Designing a minibinder against archaemetzincin

The target is archaemetzincin, a zinc metalloprotease from Archaea, and the binder is a 75-residue miniprotein.

Target sequence: MIPDGEAGRALKPALSIFPGMRLALFHDRRSMADVACLKAALEDCYGTFGLRVEERGYLYVPFQGQKLNAAMLLKHLDRTVEREKVLWLLSSELFYPGIGAVFGCCTDRVALLDSRLDPEVLAKEARHEVGHLLGLGHCQKTCVMSLSQTEERAREKPSRLCDSCAARLRSEISL

Starting binder: MERKFEILLRVVKRFIKENNIEDPEDIENLLEFALGFLEENPDITDEEEFEEELTDHLDYFVKEVLKAGDLEVYI

Folding the sequences together gives this model.
Amino acid sequence: MIPDGEAGRALKPALSIFPGMRLALFHDRRSMADVACLKAALEDCYGTFGLRVEERGYLYVPFQGQKLNAAMLLKHLDRTVEREKVLWLLSSELFYPGIGAVFGCCTDRVALLDSRLDPEVLAKEARHEVGHLLGLGHCQKTCVMSLSQTEERAREKPSRLCDSCAARLRSEISL
Amino acid sequence: MERKFEILLRVVKRFIKENNIEDPEDIENLLEFALGFLEENPDITDEEEFEEELTDHLDYFVKEVLKAGDLEVYI
Repeated sequence: MIPDGEAGRALKPALSIFPGMRLALFHDRRSMADVACLKAALEDCYGTFGLRVEERGYLYVPFQGQKLNAAMLLKHLDRTVEREKVLWLLSSELFYPGIGAVFGCCTDRVALLDSRLDPEVLAKEARHEVGHLLGLGHCQKTCVMSLSQTEERAREKPSRLCDSCAARLRSEISL
Repeated sequence: MERKFEILLRVVKRFIKENNIEDPEDIENLLEFALGFLEENPDITDEEEFEEELTDHLDYFVKEVLKAGDLEVYI
């Protein structure tokens, strides 16, 4: 329950249990060690908006390769886990046809993330993908929602939302 | 093990032919999906059960993943 200082919101003290504020976090065979850290990082960033991360455990990766086709995996994830918002940690290089190598990608509901990223970068990119799942677009400001195509760029951007994106997210969730 | 792989190849070839899969990338993805099934299901020892479940697995892949329309995606 969100306590004091939110008198205008006291009408709904259990906002964190609304379906749109739950994230199912899955991992592959090699990324289990990243789960607790990412759950903490995501809830630190989005918990004030009511996000709750649910550790769902292992989800089998049905492809055999050093590089995984992200477009195929997104479709598979979409069909395998219905109705929930999902983040799937994969200890493999991801590529998206027509774009190339990506750290992660998502739809409005399901997301993939390359867990081999450096821990600092991994946390930021997890926050980035989950921002998309919560309805945010890319941001041109100093913001975790800014596009990062290299680890160097990802290290340079902040780990948190800018005020504009935070305000937008509050507006979307209050409905 | 060796027999399951032979069944796998036969089923994959059948799917390629019956679904007119011609793109080499699609063929590779179908094979990788089938190999993933083999890796995840080492406990299926009955050959008829293995073939039946593999067939269902590949039918799902072709219909819901390979032929499904593109999703709206963010990077």

The site spans a target loop containing P62, F63 and Q64, a helix bearing M72, K75, H76 and R79, and a region around C106, H128 and H132. The binder meets it with its second and third helices and its C-terminal tail. All structures and binding outcomes here are computed predictions, not measurements.

Each candidate is compared with its parent, the best design so far. Edited residues are always the binder's, and the residues they contact are the target's.

Problem. N29, in helix 2, rests on target M72. Y74, in the tail, pairs its backbone with target C106 and lies against C106, T107 and H132. What do N29->S and Y74->R do?

Solution. The candidate ranks higher and becomes the parent. S29 touches F63 as well as M72. R74 keeps the backbone pairing and adds a hydrogen bond to the H132 backbone. Arginine's long, polar side chain may suit this spot, though either edit could be responsible.

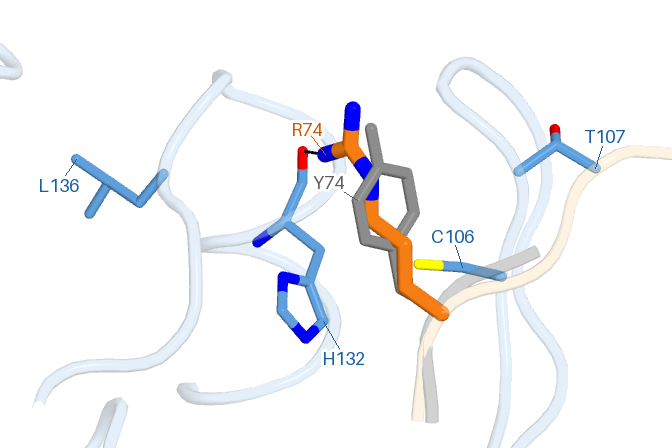
Y74->R near target C106, T107 and H132, with the old side chain gray, the new one orange and target residues blue. Throughout, dashed lines are the polar contacts of just the one model drawn; the text goes by what most predictions agree on, which may be fewer bonds.

Problem. A68 makes a backbone hydrogen bond to target K75. The binder's last residue, I75, nestles against target I99, V102 and L147, and its backbone bonds to H128. How do A68->I and I75->Q fare?

Solution. Together they are predicted to diminish binding. Both backbone bonds survive, but Q75 no longer touches I99. A polar amide may be a poor match for these hydrophobic neighbors.

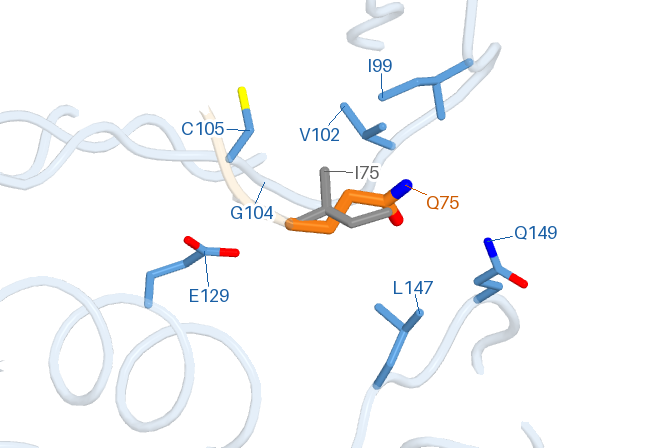
I75->Q beside target I99, V102 and L147.

Problem. S29 contacts target F63 and M72, while E32 lies against target Q64 and hydrogen-bonds to its backbone. What follows from S29->D and E32->P?

Solution. The predicted loss is large. D29 retains only M72, while P32 touches F63 and Q64 and makes a backbone bond with Q64. The contacts explain little. Proline may strain helix 2, and a charge beside methionine may be costly.

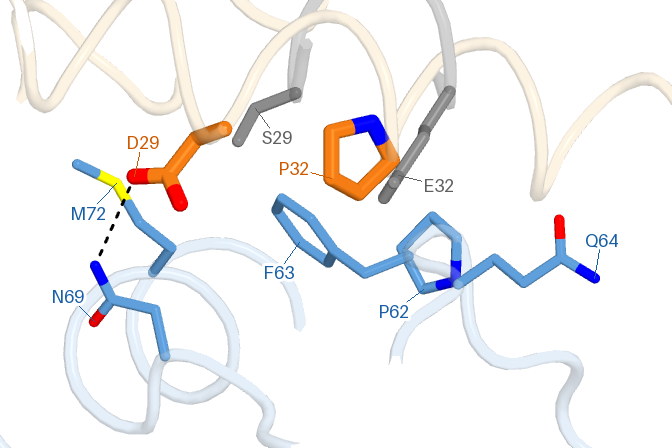
S29->D and E32->P near target F63, Q64 and M72.

Problem. G36 grazes target Y60, and R74 bonds to the backbones of target C106 and H132. What happens with G36->Y and R74->H?

Solution. The candidate ranks lower. Y36 gains contact with target Y60 and P62. H74 keeps the C106 pairing but lacks the bond to H132, and binder E39 loses its salt bridge to target R29. The added ring may crowd helix 2, or histidine may be too short.

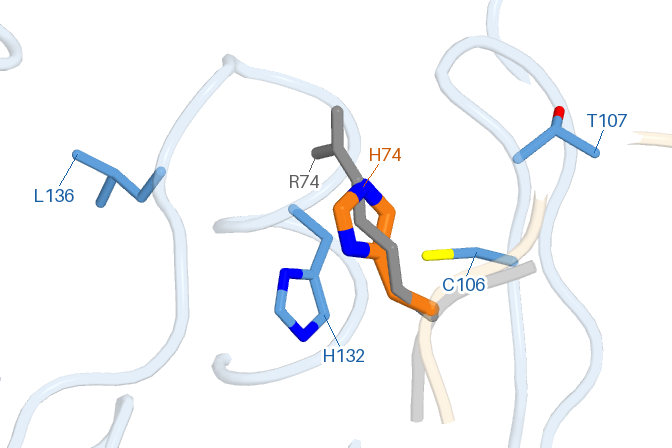
R74->H beside target C106 and H132.

Problem. S29 sits against target F63 and M72, and E32 bonds to the backbone of target Q64. How do S29->K and E32->N compare?

Solution. They are expected to reduce affinity. K29 loses F63, and N32 touches Q64 without the hydrogen bond. Asparagine may not reach far enough, and lysine brings charge to a nonpolar patch.

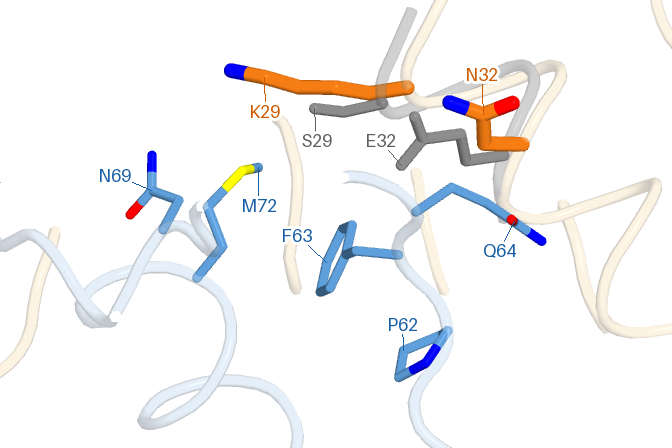
S29->K and E32->N near target F63, Q64 and M72.

Problem. E40 leans on target Y60, and D70, in the tail, forms a salt bridge with target K75. What is the effect of E40->D and D70->H?

Solution. This candidate ranks far lower, and its position on the target is too uncertain to read contacts from. Histidine removes the negative charge facing K75 and aspartate shortens the reach toward target Y60, so either might contribute.

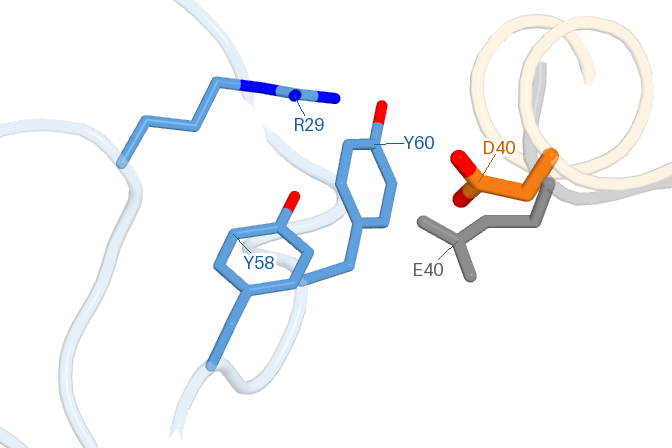
E40->D, laid onto the parent's pose, near target R29, Y58 and Y60.

Problem. D70 pairs with the charge of target K75, and R74 bonds to the backbones of target C106 and H132. Where do D70->E and R74->Y leave the design?

Solution. The result is a predicted loss. E70 keeps the charge but only brushes K75, suggesting that the salt bridge depends on side-chain length. Y74, the starting residue, keeps the C106 pairing but gives up the H132 bond.

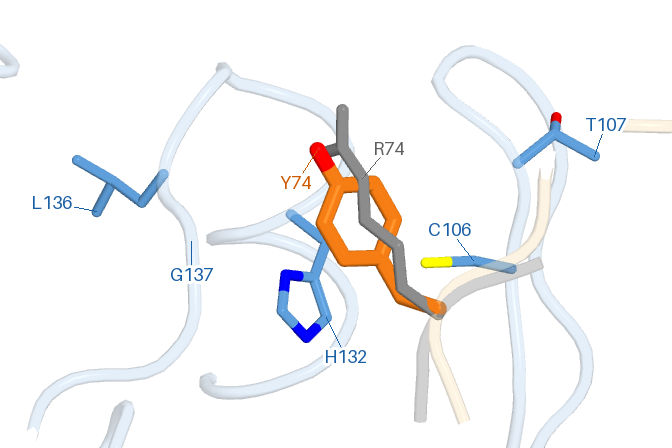
R74->Y beside target C106 and H132.

Problem. E32 hydrogen-bonds to the backbone of target Q64, and D70 bridges to target K75. What comes of E32->F with D70->E?

Solution. The pair ranks lower. F32 lies against F63 and Q64, but its ring cannot replace the hydrogen bond. E70 again misses the salt bridge, making it a plausible shared cause of this loss and the previous one.

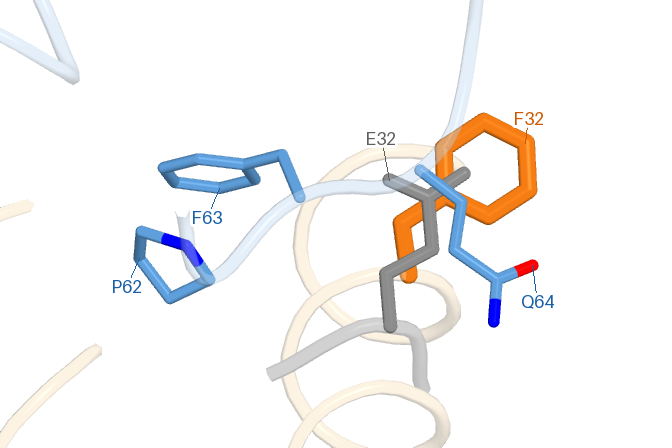
E32->F near target P62, F63 and Q64.

Problem. D26 makes faint contact with target M72, and F33 sits against target P62 and H76. What do the larger rings of D26->Y and F33->W bring?

Solution. They are predicted to diminish binding sharply, and no reliable bound arrangement emerges. Tryptophan may be too bulky for the space between the target's loop and helix, although Y26 could also be responsible.

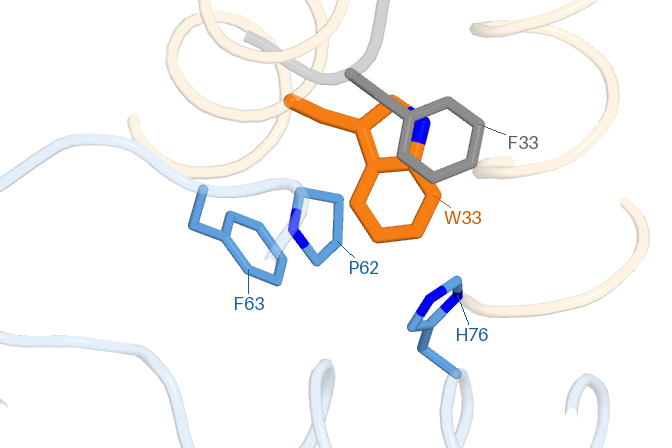
F33->W near target P62, F63 and H76.

Problem. E32 touches target Q64 and bonds to its backbone, while L66, in helix 3, rests on target M72. How does the design respond to E32->Q and L66->I?

Solution. A predicted gain makes this the new parent. Q32 contacts F63 and Q64, pairs backbones with Q64 and hydrogen-bonds to the K67 backbone. I66 stays on M72. Glutamine keeps glutamate's reach and can donate a hydrogen bond, which may suit this loop, though I66 could share the credit.

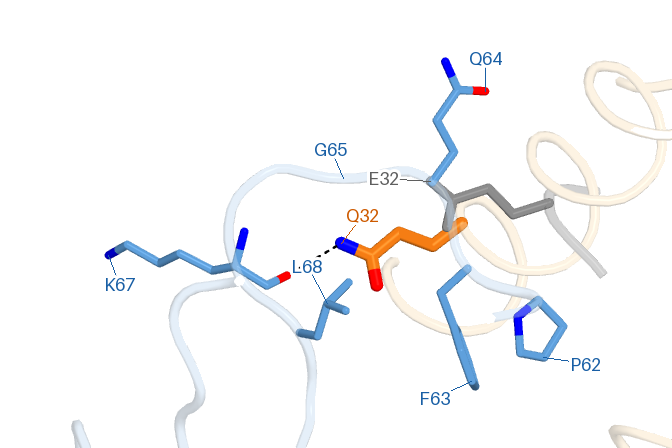
E32->Q beside target F63, Q64 and K67.

Problem. F33 now lies against target P62 and F63, and the backbone of G36 bonds to target Y60. What results from F33->N and G36->A?

Solution. The candidate ranks far lower. N33 trades its packing for a hydrogen bond to the P62 backbone, A36 touches F63 instead of target Y60, and binder Q32 loses its bonds to Q64 and K67. Removing the ring probably unseats this stretch of helix 2, though the added methyl may matter too.

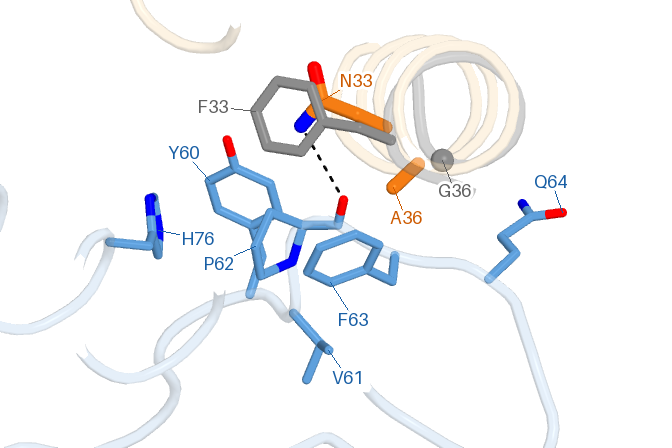
F33->N and G36->A near target Y60, P62, F63 and Q64.

Problem. F33 contacts target P62 and F63, and I75 contacts target I99, V102 and L147. What about F33->M with I75->Q?

Solution. Affinity is expected to fall steeply. M33 keeps the same partners, while Q75 again loses I99. The earlier candidate with Q75 fell less, from a different parent, which hints that flexible methionine cannot stand in for a flat, rigid ring.

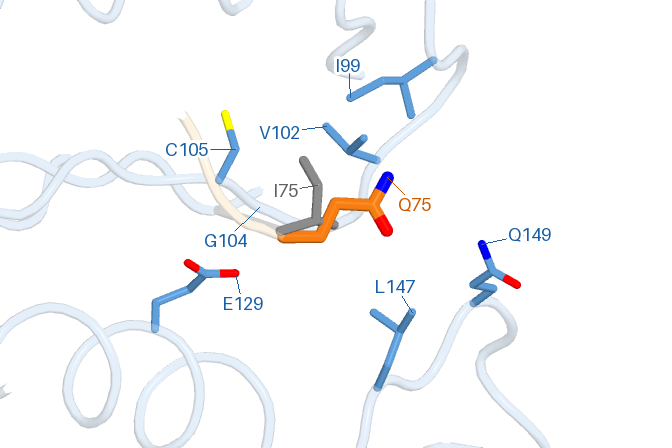
I75->Q among target I99, V102 and L147.

Problem. E25, in helix 2, skims target N69, F95 and P97. E64, in helix 3, makes a salt bridge and a backbone hydrogen bond with target R79. What do E25->Y and E64->D change?

Solution. They are predicted to boost binding, and both carry forward into the new parent. Y25 settles against F95 and P97. D64 keeps the backbone bond and touches R79, without the salt bridge. An aromatic ring on a nonpolar patch is the likelier source of the gain, though neither edit is tested alone.

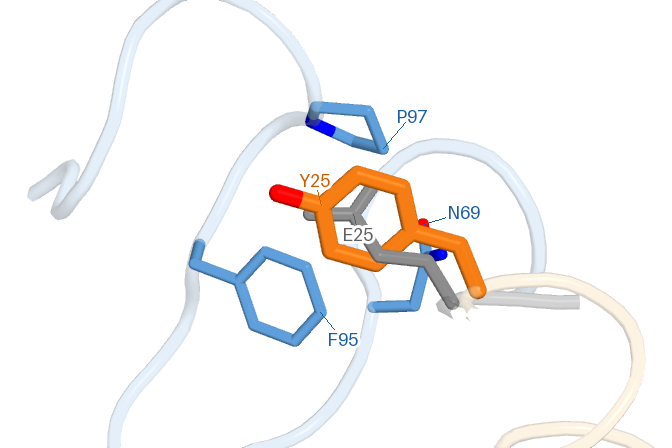
E25->Y beside target N69, F95 and P97.

Problem. In this parent, E40 forms a salt bridge with target R29 and leans on target Y60. I75 touches target I99 and V102, with a backbone bond to H128. How do E40->Q and I75->V fare?

Solution. The ranking is essentially unchanged, and the parent stays. Q40 keeps target Y60 but loses the salt bridge. V75 keeps the H128 bond but loses its packing. Unless the edits offset each other, those lost contacts seem to matter little.

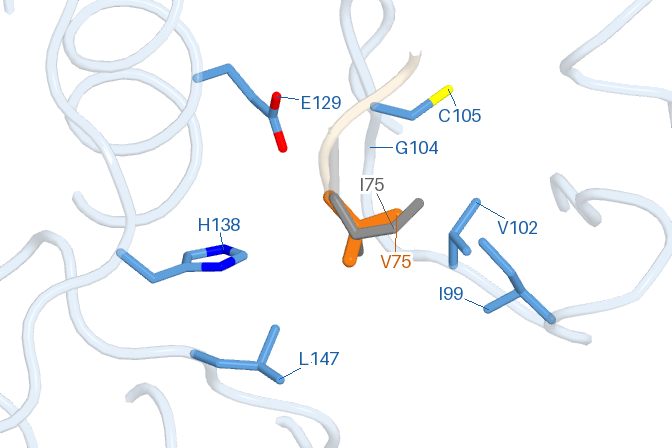
I75->V near target I99, V102 and H138.

Problem. L71, in the tail, lies on target L74, K75 and T107. R74 pairs backbones with target C106 and touches H132. What is the effect of L71->W and R74->T?

Solution. The candidate ranks lower. W71 adds contact with D78, and T74 keeps arginine's contacts. However, binder D70 and V65 lose their bonds to target K75, and binder V73 leaves C105. The bulky indole may be displacing its neighbors.

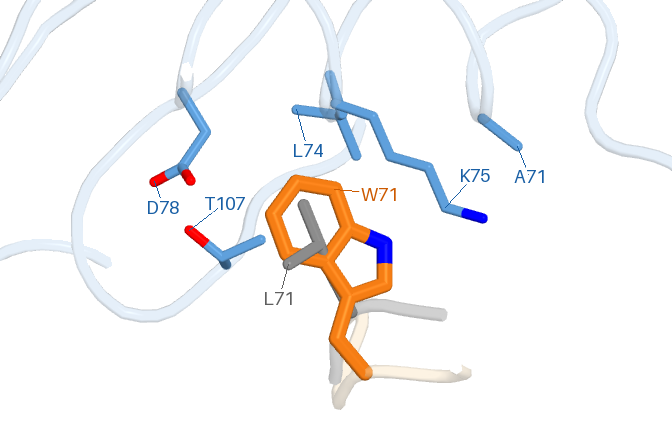
L71->W beside target L74, K75, D78 and T107.

Problem. S29 rests on target M72, and E39 just grazes target Q64. What happens with S29->R and E39->R?

Solution. A large predicted loss follows, with no dependable placement of the binder. Arginine may be too large and charged for the spot beside M72. At binder position 39 it may be repelled by target R29, which E39 pairs with in some earlier models.

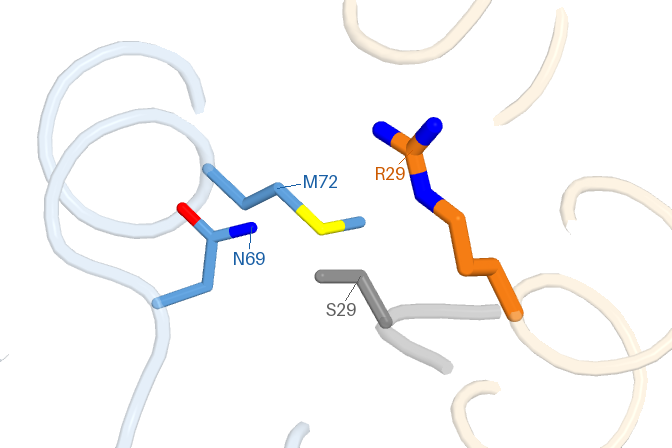
S29->R near target N69 and M72.

Problem. The backbone of A68 bonds to target K75, and I75 touches target I99 and V102, with a backbone bond to H128. How do A68->S and I75->V compare?

Solution. Predicted binding holds level, so the parent is kept. S68 preserves the K75 bond. V75 loses its packing, but its backbone bonds to H128, H132 and H138. Since valine is again tolerated, the losses with glutamine here more likely reflect polarity or the accompanying edits than the missing I99 contact.

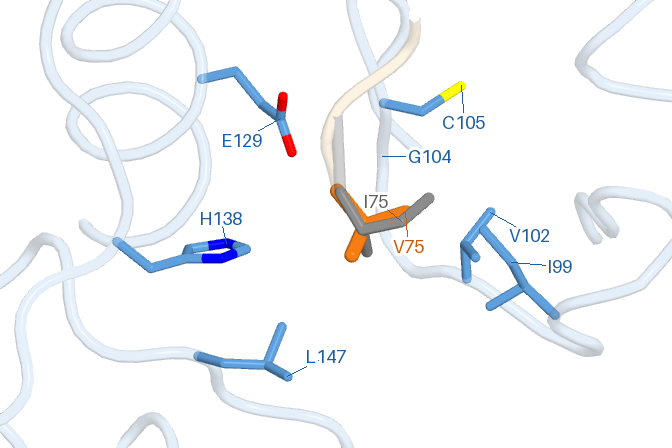
I75->V near target I99, V102 and H138.

The best design carries E25->Y, N29->S, E32->Q, E64->D, L66->I and Y74->R. It ranks far higher than the start, and its interface is predicted with confidence.

Final binder: MERKFEILLRVVKRFIKENNIEDPYDIESLLQFALGFLEENPDITDEEEFEEELTDHLDYFVKDVIKAGDLEVRI

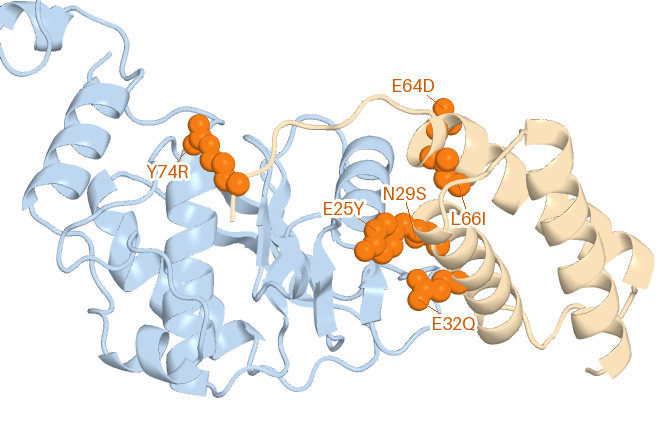
The final complex, with the target pale blue, the binder pale orange and side chains that differ from the start as orange spheres.

Because the edits come in pairs, single-residue preferences remain inferences. In binder helix 2, the predictions favor tyrosine at 25 against target F95 and P97, a small neutral residue at 29 beside M72, glutamine at 32 for the Q64 and K67 backbones, phenylalanine at 33 on P62 and F63, and glycine at 36. In helix 3, binder F61, V65 and I66 supply hydrophobic cover for target M72, while binder Y60 and D64 meet target R79.

In the tail, the predictions favor aspartate at 70 facing target K75, leucine at 71, arginine at 74 by target H132, and isoleucine or valine at 75. Backbone bonds to target K75, C106 and H128 appear to hold this segment in place. They disfavor charge at binder position 29, proline at 32, replacing the ring at 33, changing the aspartate at 70, extra bulk at 36 or 71, and glutamine at 75.